# Tuning a nanobody against an endoribonuclease

The target was an endoribonuclease, or possibly one domain of it, and the binder was a 118-residue nanobody.

Target sequence: MSLMSNRNNISSGSEWEAKIGYSRAVRMGQLVSVSGTTASGPDGPVGGNDLGEQTREALRRIEAALTEAGASATDVIRTRMYLTDMSRWEEAGIAHGEVFGEIRPATTILEVSALIAPALLIEIEADAVIGD

Starting nanobody: QVQLQESGGGLVQAGGSLRLSCAASGYLLEDLITGWYRQAPGKEREFVAAILNERLTLYADSVKGRFTISRDNAKNTVYLQMNSLKPEDTAVYYCAAEDYEYPDYKYWGQGTQVTVSS

Predicted complex (target, then binder):
């Protein structure tokens, strides 16, 4: 009956979730937050040095996490994009618009000094509110 | 394909030190979580230490203050400096590399034996 009883921590299966205390996504009632998401992969980032392709892959993964939480891209009200090179913002923006062009969440684009690995060009987080 | 090769194991007296090395080919370790696990006879493989970058390292409680993990990106090599060794540290030590988002992509070396005698 409490909001705490409606909490669902969605896991990626990574053992690091327990070691440093995070989830792939969290649903609490109608609210969903998706953790920072990248295009990381075993042979380097999906898309290589192509920021647009890294953005598309990160967004695809965010949509998968939203689906696991019972949400979809149409429920997204907030995105934040963290770039390592702001001069390339249009590549990320175009890819973001392919998913969100009609949805138009509140969006932030920032430049950061580093992401967790040097080959990663972008990290994206998203918040959603599931409607009735 | 990532290939990992450990070296530097051996026999050492209690209180001694060893440095393990893990050299990689086929991928850059700086783009992966890289670390060390160990397996003593009759026990499950257990986490020892991991490094993502110079500012994000993790250690098992049993080795904190005695072991130090580091990485040389130019040599694509991860090290485990093991000081103040105890007989309880006796195990096969394995290097591992993995993606932090995709745990199905985890690579293991073949292991190097560390034996600490009383």
């Amino acid at each position: 009956m409490s909001l705490m009883s409606n909490r669902n921590n969605i896991s990626s299966g990574s053992e690091w979730e327990a070691k440093i205390g995070y989830s792939r996504a969290v649903r609490m009632g109608q609210l969903v937050s998706v953790s920072g998401t990248t295009a990381s992969g075993p042979d380097g980032p999906v898309g290589g040095n192509d920021l647009g392709e890294q953005t598309r892959e990160a967004l695809r993964r965010i949509e998968a996490a939203l689906t696991e939480a019972g949400a979809s891209a149409t429920d997204v009200i907030r995105t934040r994009m963290y770039l390592t090179d702001m001069s390339r913002w249009e590549e990320a923006g175009i890819a973001h618009g392919e998913v969100f062009g009609e949805i138009r969440p509140a969006t932030t684009i920032l430049e950061v000094s580093a992401l967790i690995a040097p080959a990663l060009l972008i990290e994206i987080e998203a918040d959603a509110v599931i409607g009735d | 394909q990532v290939q990992l090769q450990e070296s530097g194991g051996g026999l050492v007296q209690a209180g001694g030190s060893l440095r393990l090395s893990c050299a990689a080919s086929g991928y850059l370790l700086e783009d992966l979580i890289t670390g060390w696990y160990r397996q003593a006879p009759g026990k499950e493989r257990e986490f020892v230490a991991a490094i993502l970058n110079e500012r994000l390292t993790l250690y098992a409680d049993s080795v904190k203050g005695r072991f130090t993990i580091s990485r040389d990106n130019a040599k694509n090599t991860v090290y485990l400096q093991m000081n103040s060794l105890k007989p309880e540290d006796t195990a096969v030590y394995y290097c591992a590399a993995e993606d932090y988002e995709y745990p199905d992509y985890k690579y293991w070396g073949q292991g190097t034996q560390v034996t600490v005698s009383s």

Residues are numbered sequentially along each chain, not by an antibody scheme. The target's site included a helix carrying E15, W16, K19 and I20, loops at S12–S14, S40–P45 and I116–A119, and two arginines, R24 and R61.

Every structure and effect on binding described here was computed, not measured. Each candidate was compared with the parent sequence, the best design up to that point.

## D31N/I33V/E98D

The predicted effect of D31N/I33V/E98D on binding was positive. In CDR1, N31 kept the aspartate's contact with target A117, reached P118 and hydrogen-bonded to the backbone of A119. An amide can donate such a bond, which a carboxylate cannot. V33 only grazed target W16, while D98 in CDR3 lost the glutamate's hydrogen bond to W16 but also its unfavorable closeness to target E15. Credit could not be divided, and all three changes were carried forward.

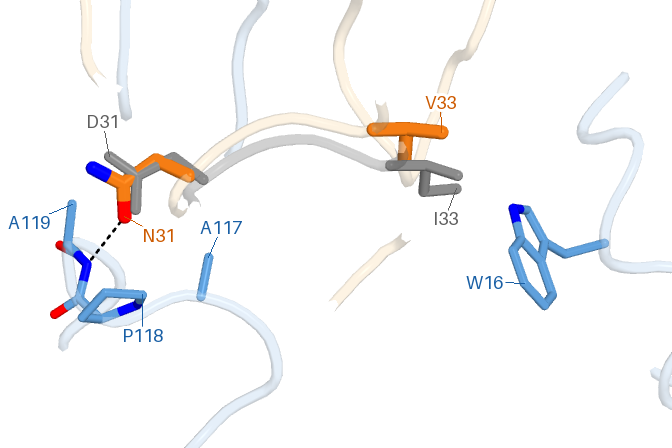
D31N and I33V near target W16 and A117–A119, with old side chains gray, new ones orange and target residues blue. The close-ups each come from a single predicted structure, whose polar contacts are dashed; some don't hold up in repeat predictions, and the text doesn't count them.

## N53Q/L58K

The computed verdict on N53Q/L58K was strongly destabilizing for binding. In the parent's CDR2, N53 hydrogen-bonded to the backbone of target I116, and L58 lay against target W16 and K19. The candidate could not be placed reliably, but a lysine beside K19 may have been repelled.

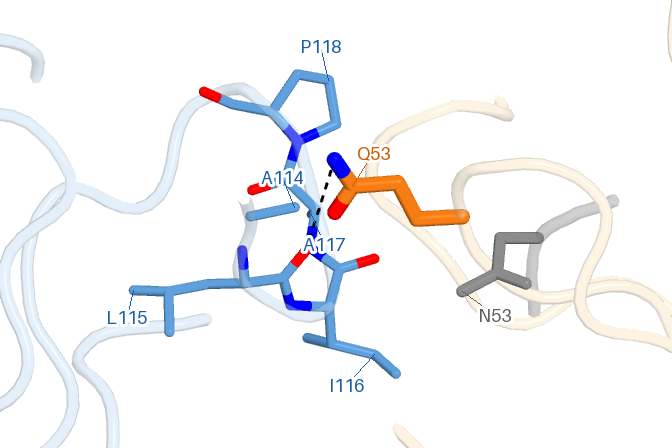
N53Q beside target A114–P118.

## N53S/Y105H

With N53S/Y105H, the nanobody was predicted to bind far better than the parent sequence. S53 gave up the hydrogen bond to target I116 and only brushed that residue. Neither tyrosine nor histidine at CDR3 position 105 held a consistent contact. The contacts did not explain the gain, and both changes were kept.

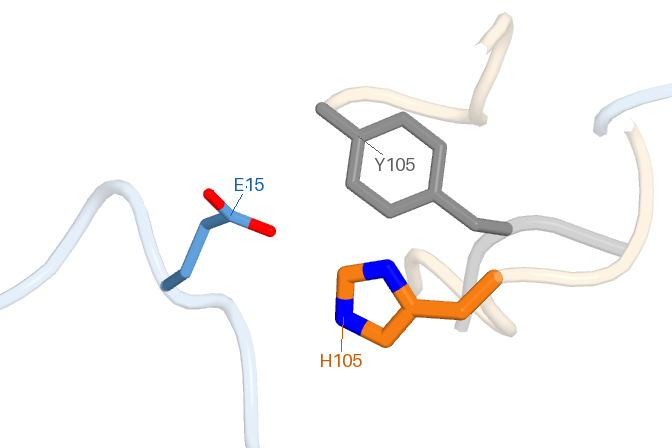
Y105H with target E15.

## N31I/V33M/E101T

The modelled effect of N31I/V33M/E101T on binding was strongly negative, and no trustworthy complex emerged. Isoleucine could not supply N31's hydrogen bond, and methionine added length beside target W16. Threonine was too short and uncharged to replace CDR3's E101, which had hydrogen-bonded to target T38 and formed a salt bridge with R61.

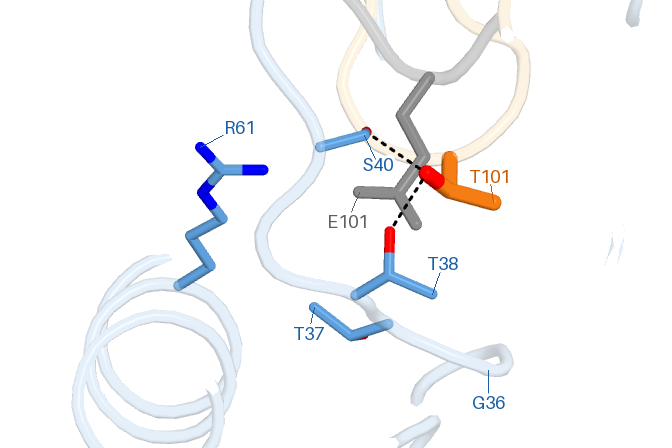
E101T near target G36–T38, S40 and R61.

## L56W/Y107L

L56W/Y107L was predicted to destabilize binding. In CDR2, W56 leaned on target I116, where leucine had only skimmed I20. In CDR3, L107 lost the tyrosine's contact with target P42 and hydrogen bond to D43. Binder N31 also let go of target A119, so the cause remained unclear.

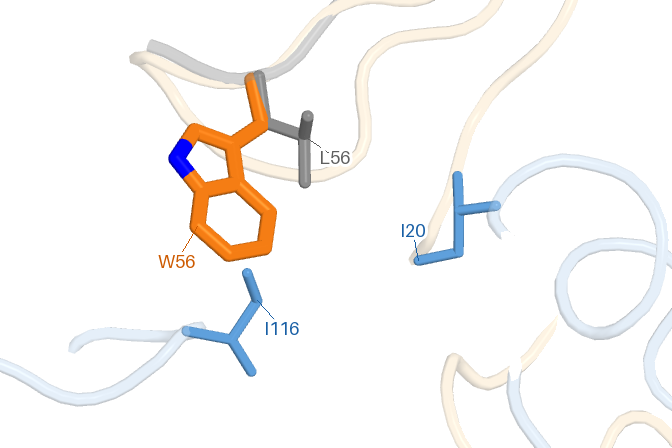
L56W with target I20 and I116.

## Y102D

With Y102D, the nanobody likely fell below the parent sequence in predicted binding. The CDR3 tyrosine had rested against target S12 and R61, whereas aspartate found no lasting partner, and binder N31 again lost target A119. A broad ring apparently suited the arginine better than a short acid did.

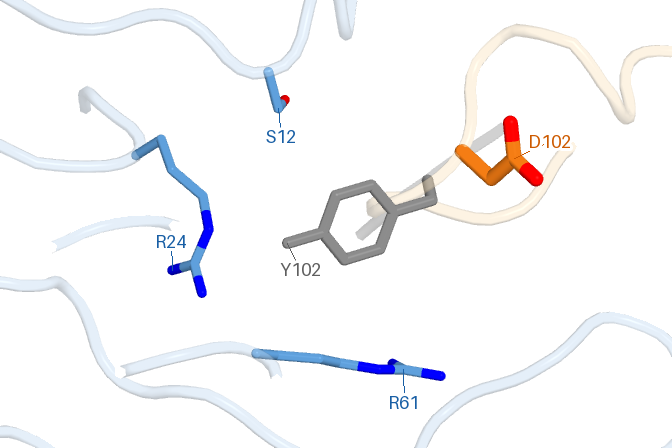
Y102D near target S12, R24 and R61.

## L58I/Y102F/D104V

The expected effect of L58I/Y102F/D104V on binding was negative. I58 stayed on target W16 but traded K19 for I20, and F102 stayed on target R61 but traded S12 for R24. CDR3 position 104 had no stable contact before or after. Preserving hydrophobic and aromatic character was not enough in this combination.

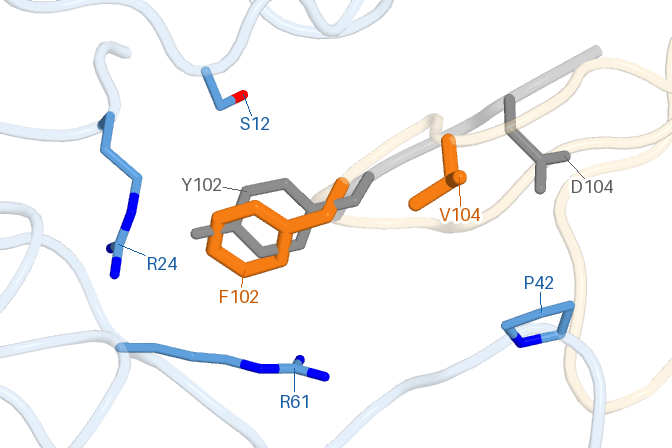
Y102F and D104V with target S12, R24, P42 and R61.

## A50I/D99H

A50I/D99H came out as strongly destabilizing for predicted binding, with no dependable docked structure. CDR2's A50 had sat against target W16, where isoleucine may not have fitted. CDR3's D99 had hydrogen-bonded to target S40 and the G41 backbone, an arrangement a bulkier histidine might disrupt.

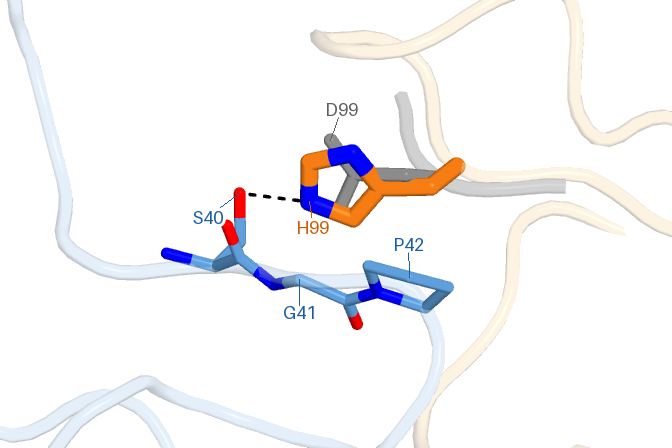
D99H beside target S40–P42.

## A50I/Y100Q

With A50I/Y100Q, the nanobody ranked far below the parent sequence in predicted binding, and its placement was again uncertain. Glutamine removed the CDR3 ring that had covered target I116. The recurrence cast suspicion on A50I, although neither candidate isolated it.

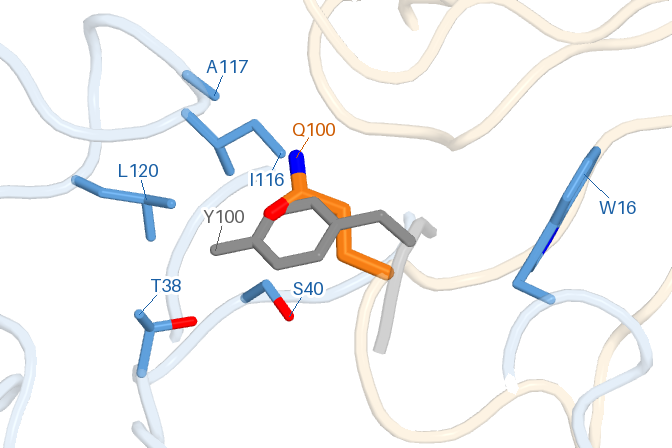
Y100Q among target W16, T38, S40, I116, A117 and L120.

## L56I

The predicted effect of L56I on binding was about neutral. A glancing contact with target I20 became an equally faint one with I116, suggesting a position at the interface's edge. The parent sequence stayed.

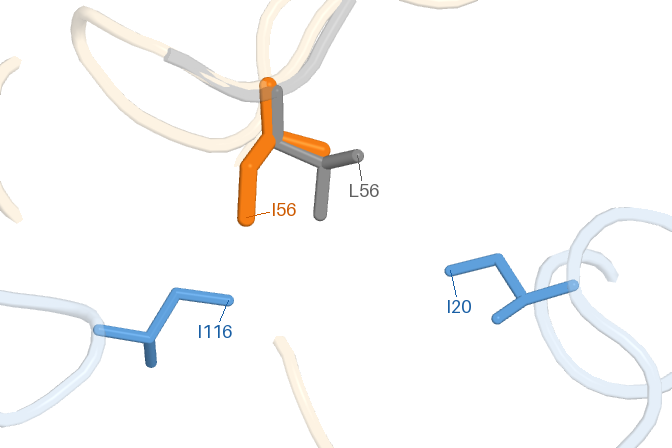
L56I with target I20 and I116.

## Y27E/Y100N/Y102D

The computed verdict on Y27E/Y100N/Y102D was destabilizing for binding. In CDR1, Y27 had lain against target D43 and G44, but glutamate hardly met that loop, perhaps repelled by D43. N100 lost target I116, though its backbone hydrogen-bonded to S14. D102, already unfavorable alone, again had no firm contact.

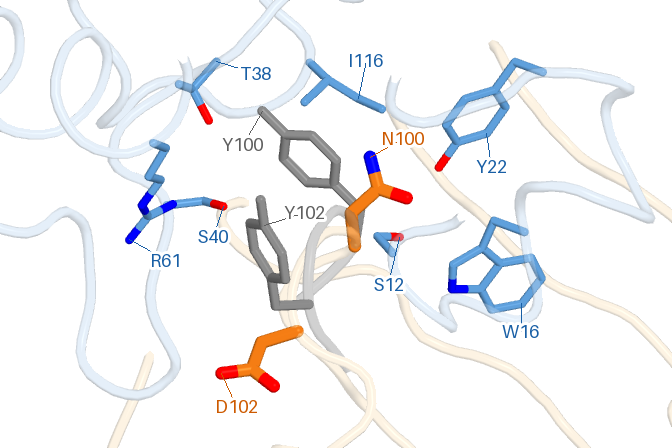
Y100N and Y102D with target S12, W16, Y22, T38, S40, R61 and I116.

## N31W

With N31W, the nanobody was expected to bind far worse than the parent sequence. Tryptophan left target A117 and A119, forfeiting the backbone hydrogen bond, and settled on target D43 and G44. Binder Y27 lost those same residues, and binder E30 lost target P118. The large ring seemed to displace its CDR1 neighbors.

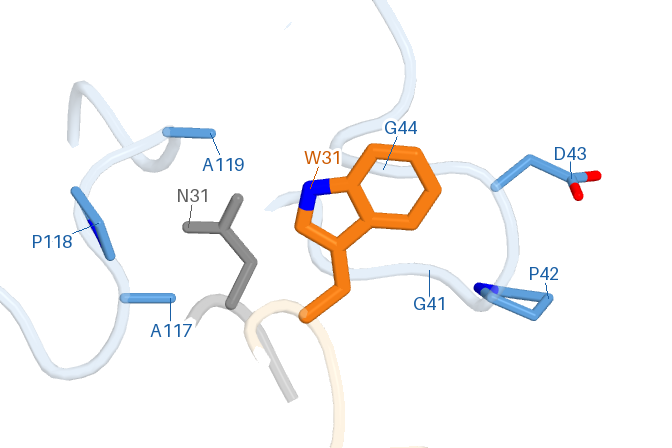
N31W with target G41–G44 and A117–A119.

## N31S/L52F/E101Q

The modelled effect of N31S/L52F/E101Q on binding was negative. In CDR2, F52 pressed on target W16, I20 and I116, which leucine had only grazed. However, S31 lost the hydrogen bond to target A119, and Q101, though hydrogen-bonded to target G36 and T38, lost the salt bridge. The polar losses may have outweighed the added packing.

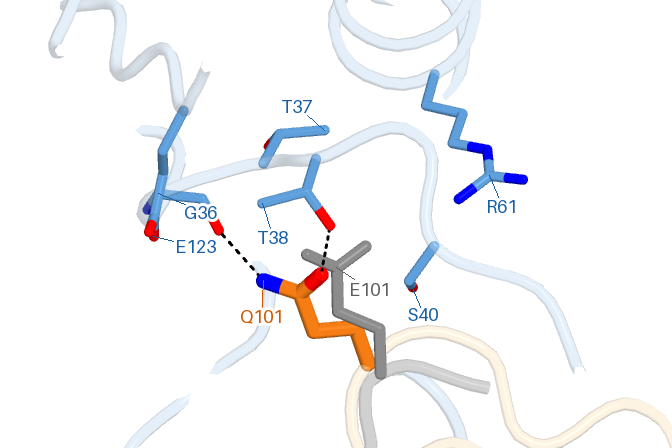
E101Q near target G36–T38, S40, R61 and E123.

## L52V/L58G

L52V/L58G was predicted to be strongly destabilizing for binding. V52 made firmer contact with target W16 and I116, but G58 lost K19 and scarcely reached W16. The binder's framework residue F47 also came off W16. Removing the leucine at 58 plausibly left the target's helix poorly covered.

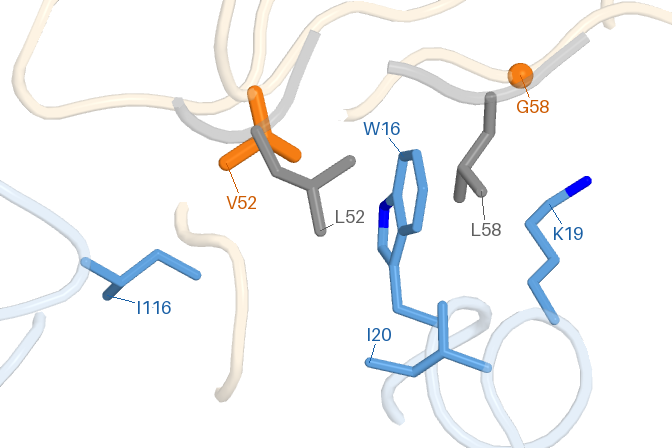
L52V and L58G with target W16, K19, I20 and I116.

## A50G

With A50G, the nanobody likely sat below the parent sequence in predicted binding. Without the methyl group, contact with target W16 nearly vanished, and binder L52 moving onto that ring did not make up for it. Taken with the isoleucine candidates, this suggested an alanine-sized space.

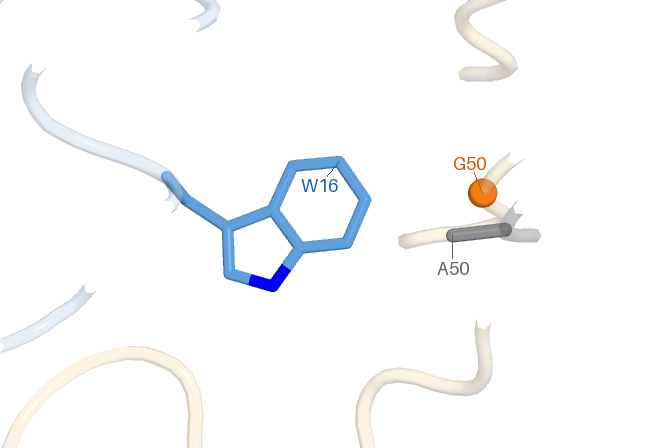
A50G beside target W16.

## E30F/E101Y

The expected effect of E30F/E101Y on binding was negative. F30 touched target P118, just as CDR1's glutamate had. Y101 lay against target R24 and R61 but gave up the salt bridge and the hydrogen bonds to T38, which seemed the likelier cost.

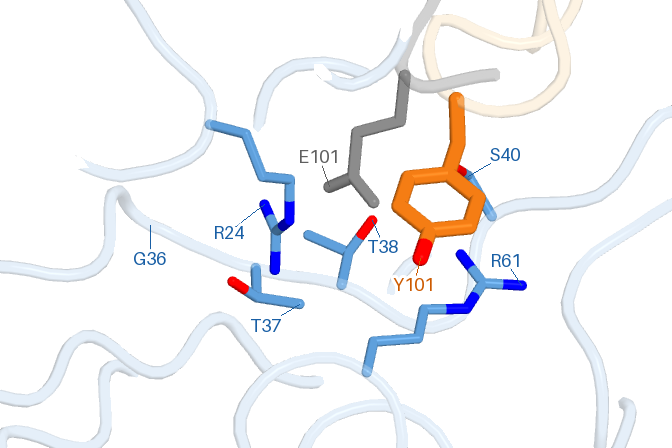
E101Y with target R24, G36–T38, S40 and R61.

## V33H/D99E/Y107N

The computed verdict on V33H/D99E/Y107N was strongly destabilizing for binding. H33 added a hydrogen bond to target W16, but E99 lost both of the aspartate's hydrogen bonds and touched only target G41. N107 no longer engaged target P42 or D43. Glutamate may have been too long for that loop, though the change was not isolated.

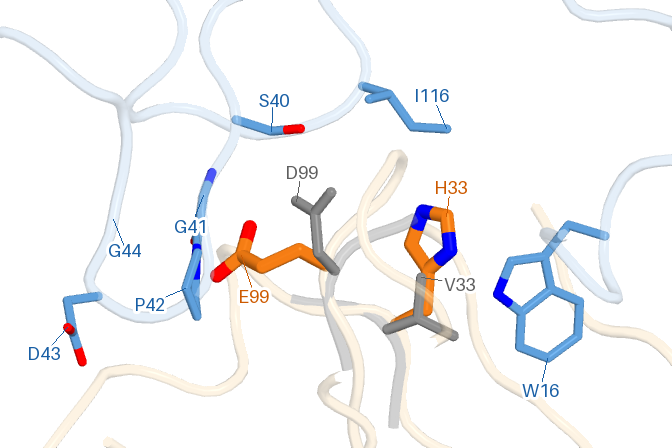
D99E and V33H with target W16, S40–G44 and I116.

## Y107K

With Y107K, the nanobody ranked above the parent sequence in predicted binding. Lysine lost the tyrosine's contacts with target P42 and D43 and formed no persistent ones, while binder D99 switched to bonding target S40 through its backbone. The contacts did not account for the gain, though longer-range attraction to target D43 was possible. The change was kept.

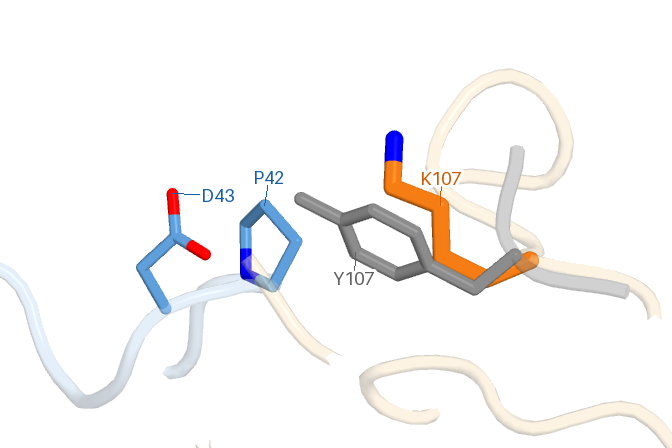
Y107K near target P42 and D43.

## The resulting design

The best design carried D31N/I33V/N53S/E98D/Y105H/Y107K. It was predicted to bind far better than the start, with a confidently modelled interface.

Final nanobody: QVQLQESGGGLVQAGGSLRLSCAASGYLLENLVTGWYRQAPGKEREFVAAILSERLTLYADSVKGRFTISRDNAKNTVYLQMNSLKPEDTAVYYCAADDYEYPDHKKWGQGTQVTVSS

In this model, binder E101 paired with target R24 instead of R61, and binder D98 hydrogen-bonded to target W16 while lying close to E15.

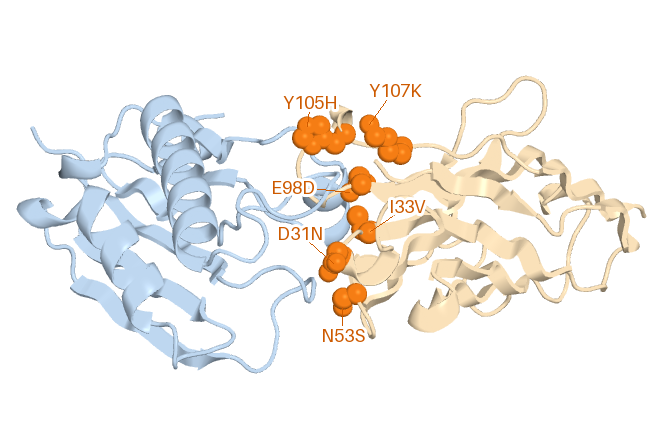
The final complex, with the target pale blue, the binder pale orange and side chains that differ from the start as orange spheres.

## What this target wants

The predictions favored a snug hydrophobic cradle for target W16, formed by binder V33, F47, A50 and L58, with binder Y37 and K106 giving target E15 a hydrogen bond and a salt bridge. They also favored an asparagine at binder position 31 to bond with the target's A119 backbone.

In CDR3, the preferred set was a short acid at 99 for the target's S40 loop, tyrosine at 100 over target I116, and glutamate at 101 and tyrosine at 102 for the target's arginines. The evidence for 99–101 came only from combined changes. Serine at 53, histidine at 105 and lysine at 107 belonged to improved candidates for reasons the contacts left open.

The clearest changes to avoid were tryptophan at binder position 31, glycine at 50 and aspartate at 102. Every candidate that enlarged A50 or replaced L58, D99, Y100 or E101 was also predicted to bind worse, even when it gained contacts elsewhere.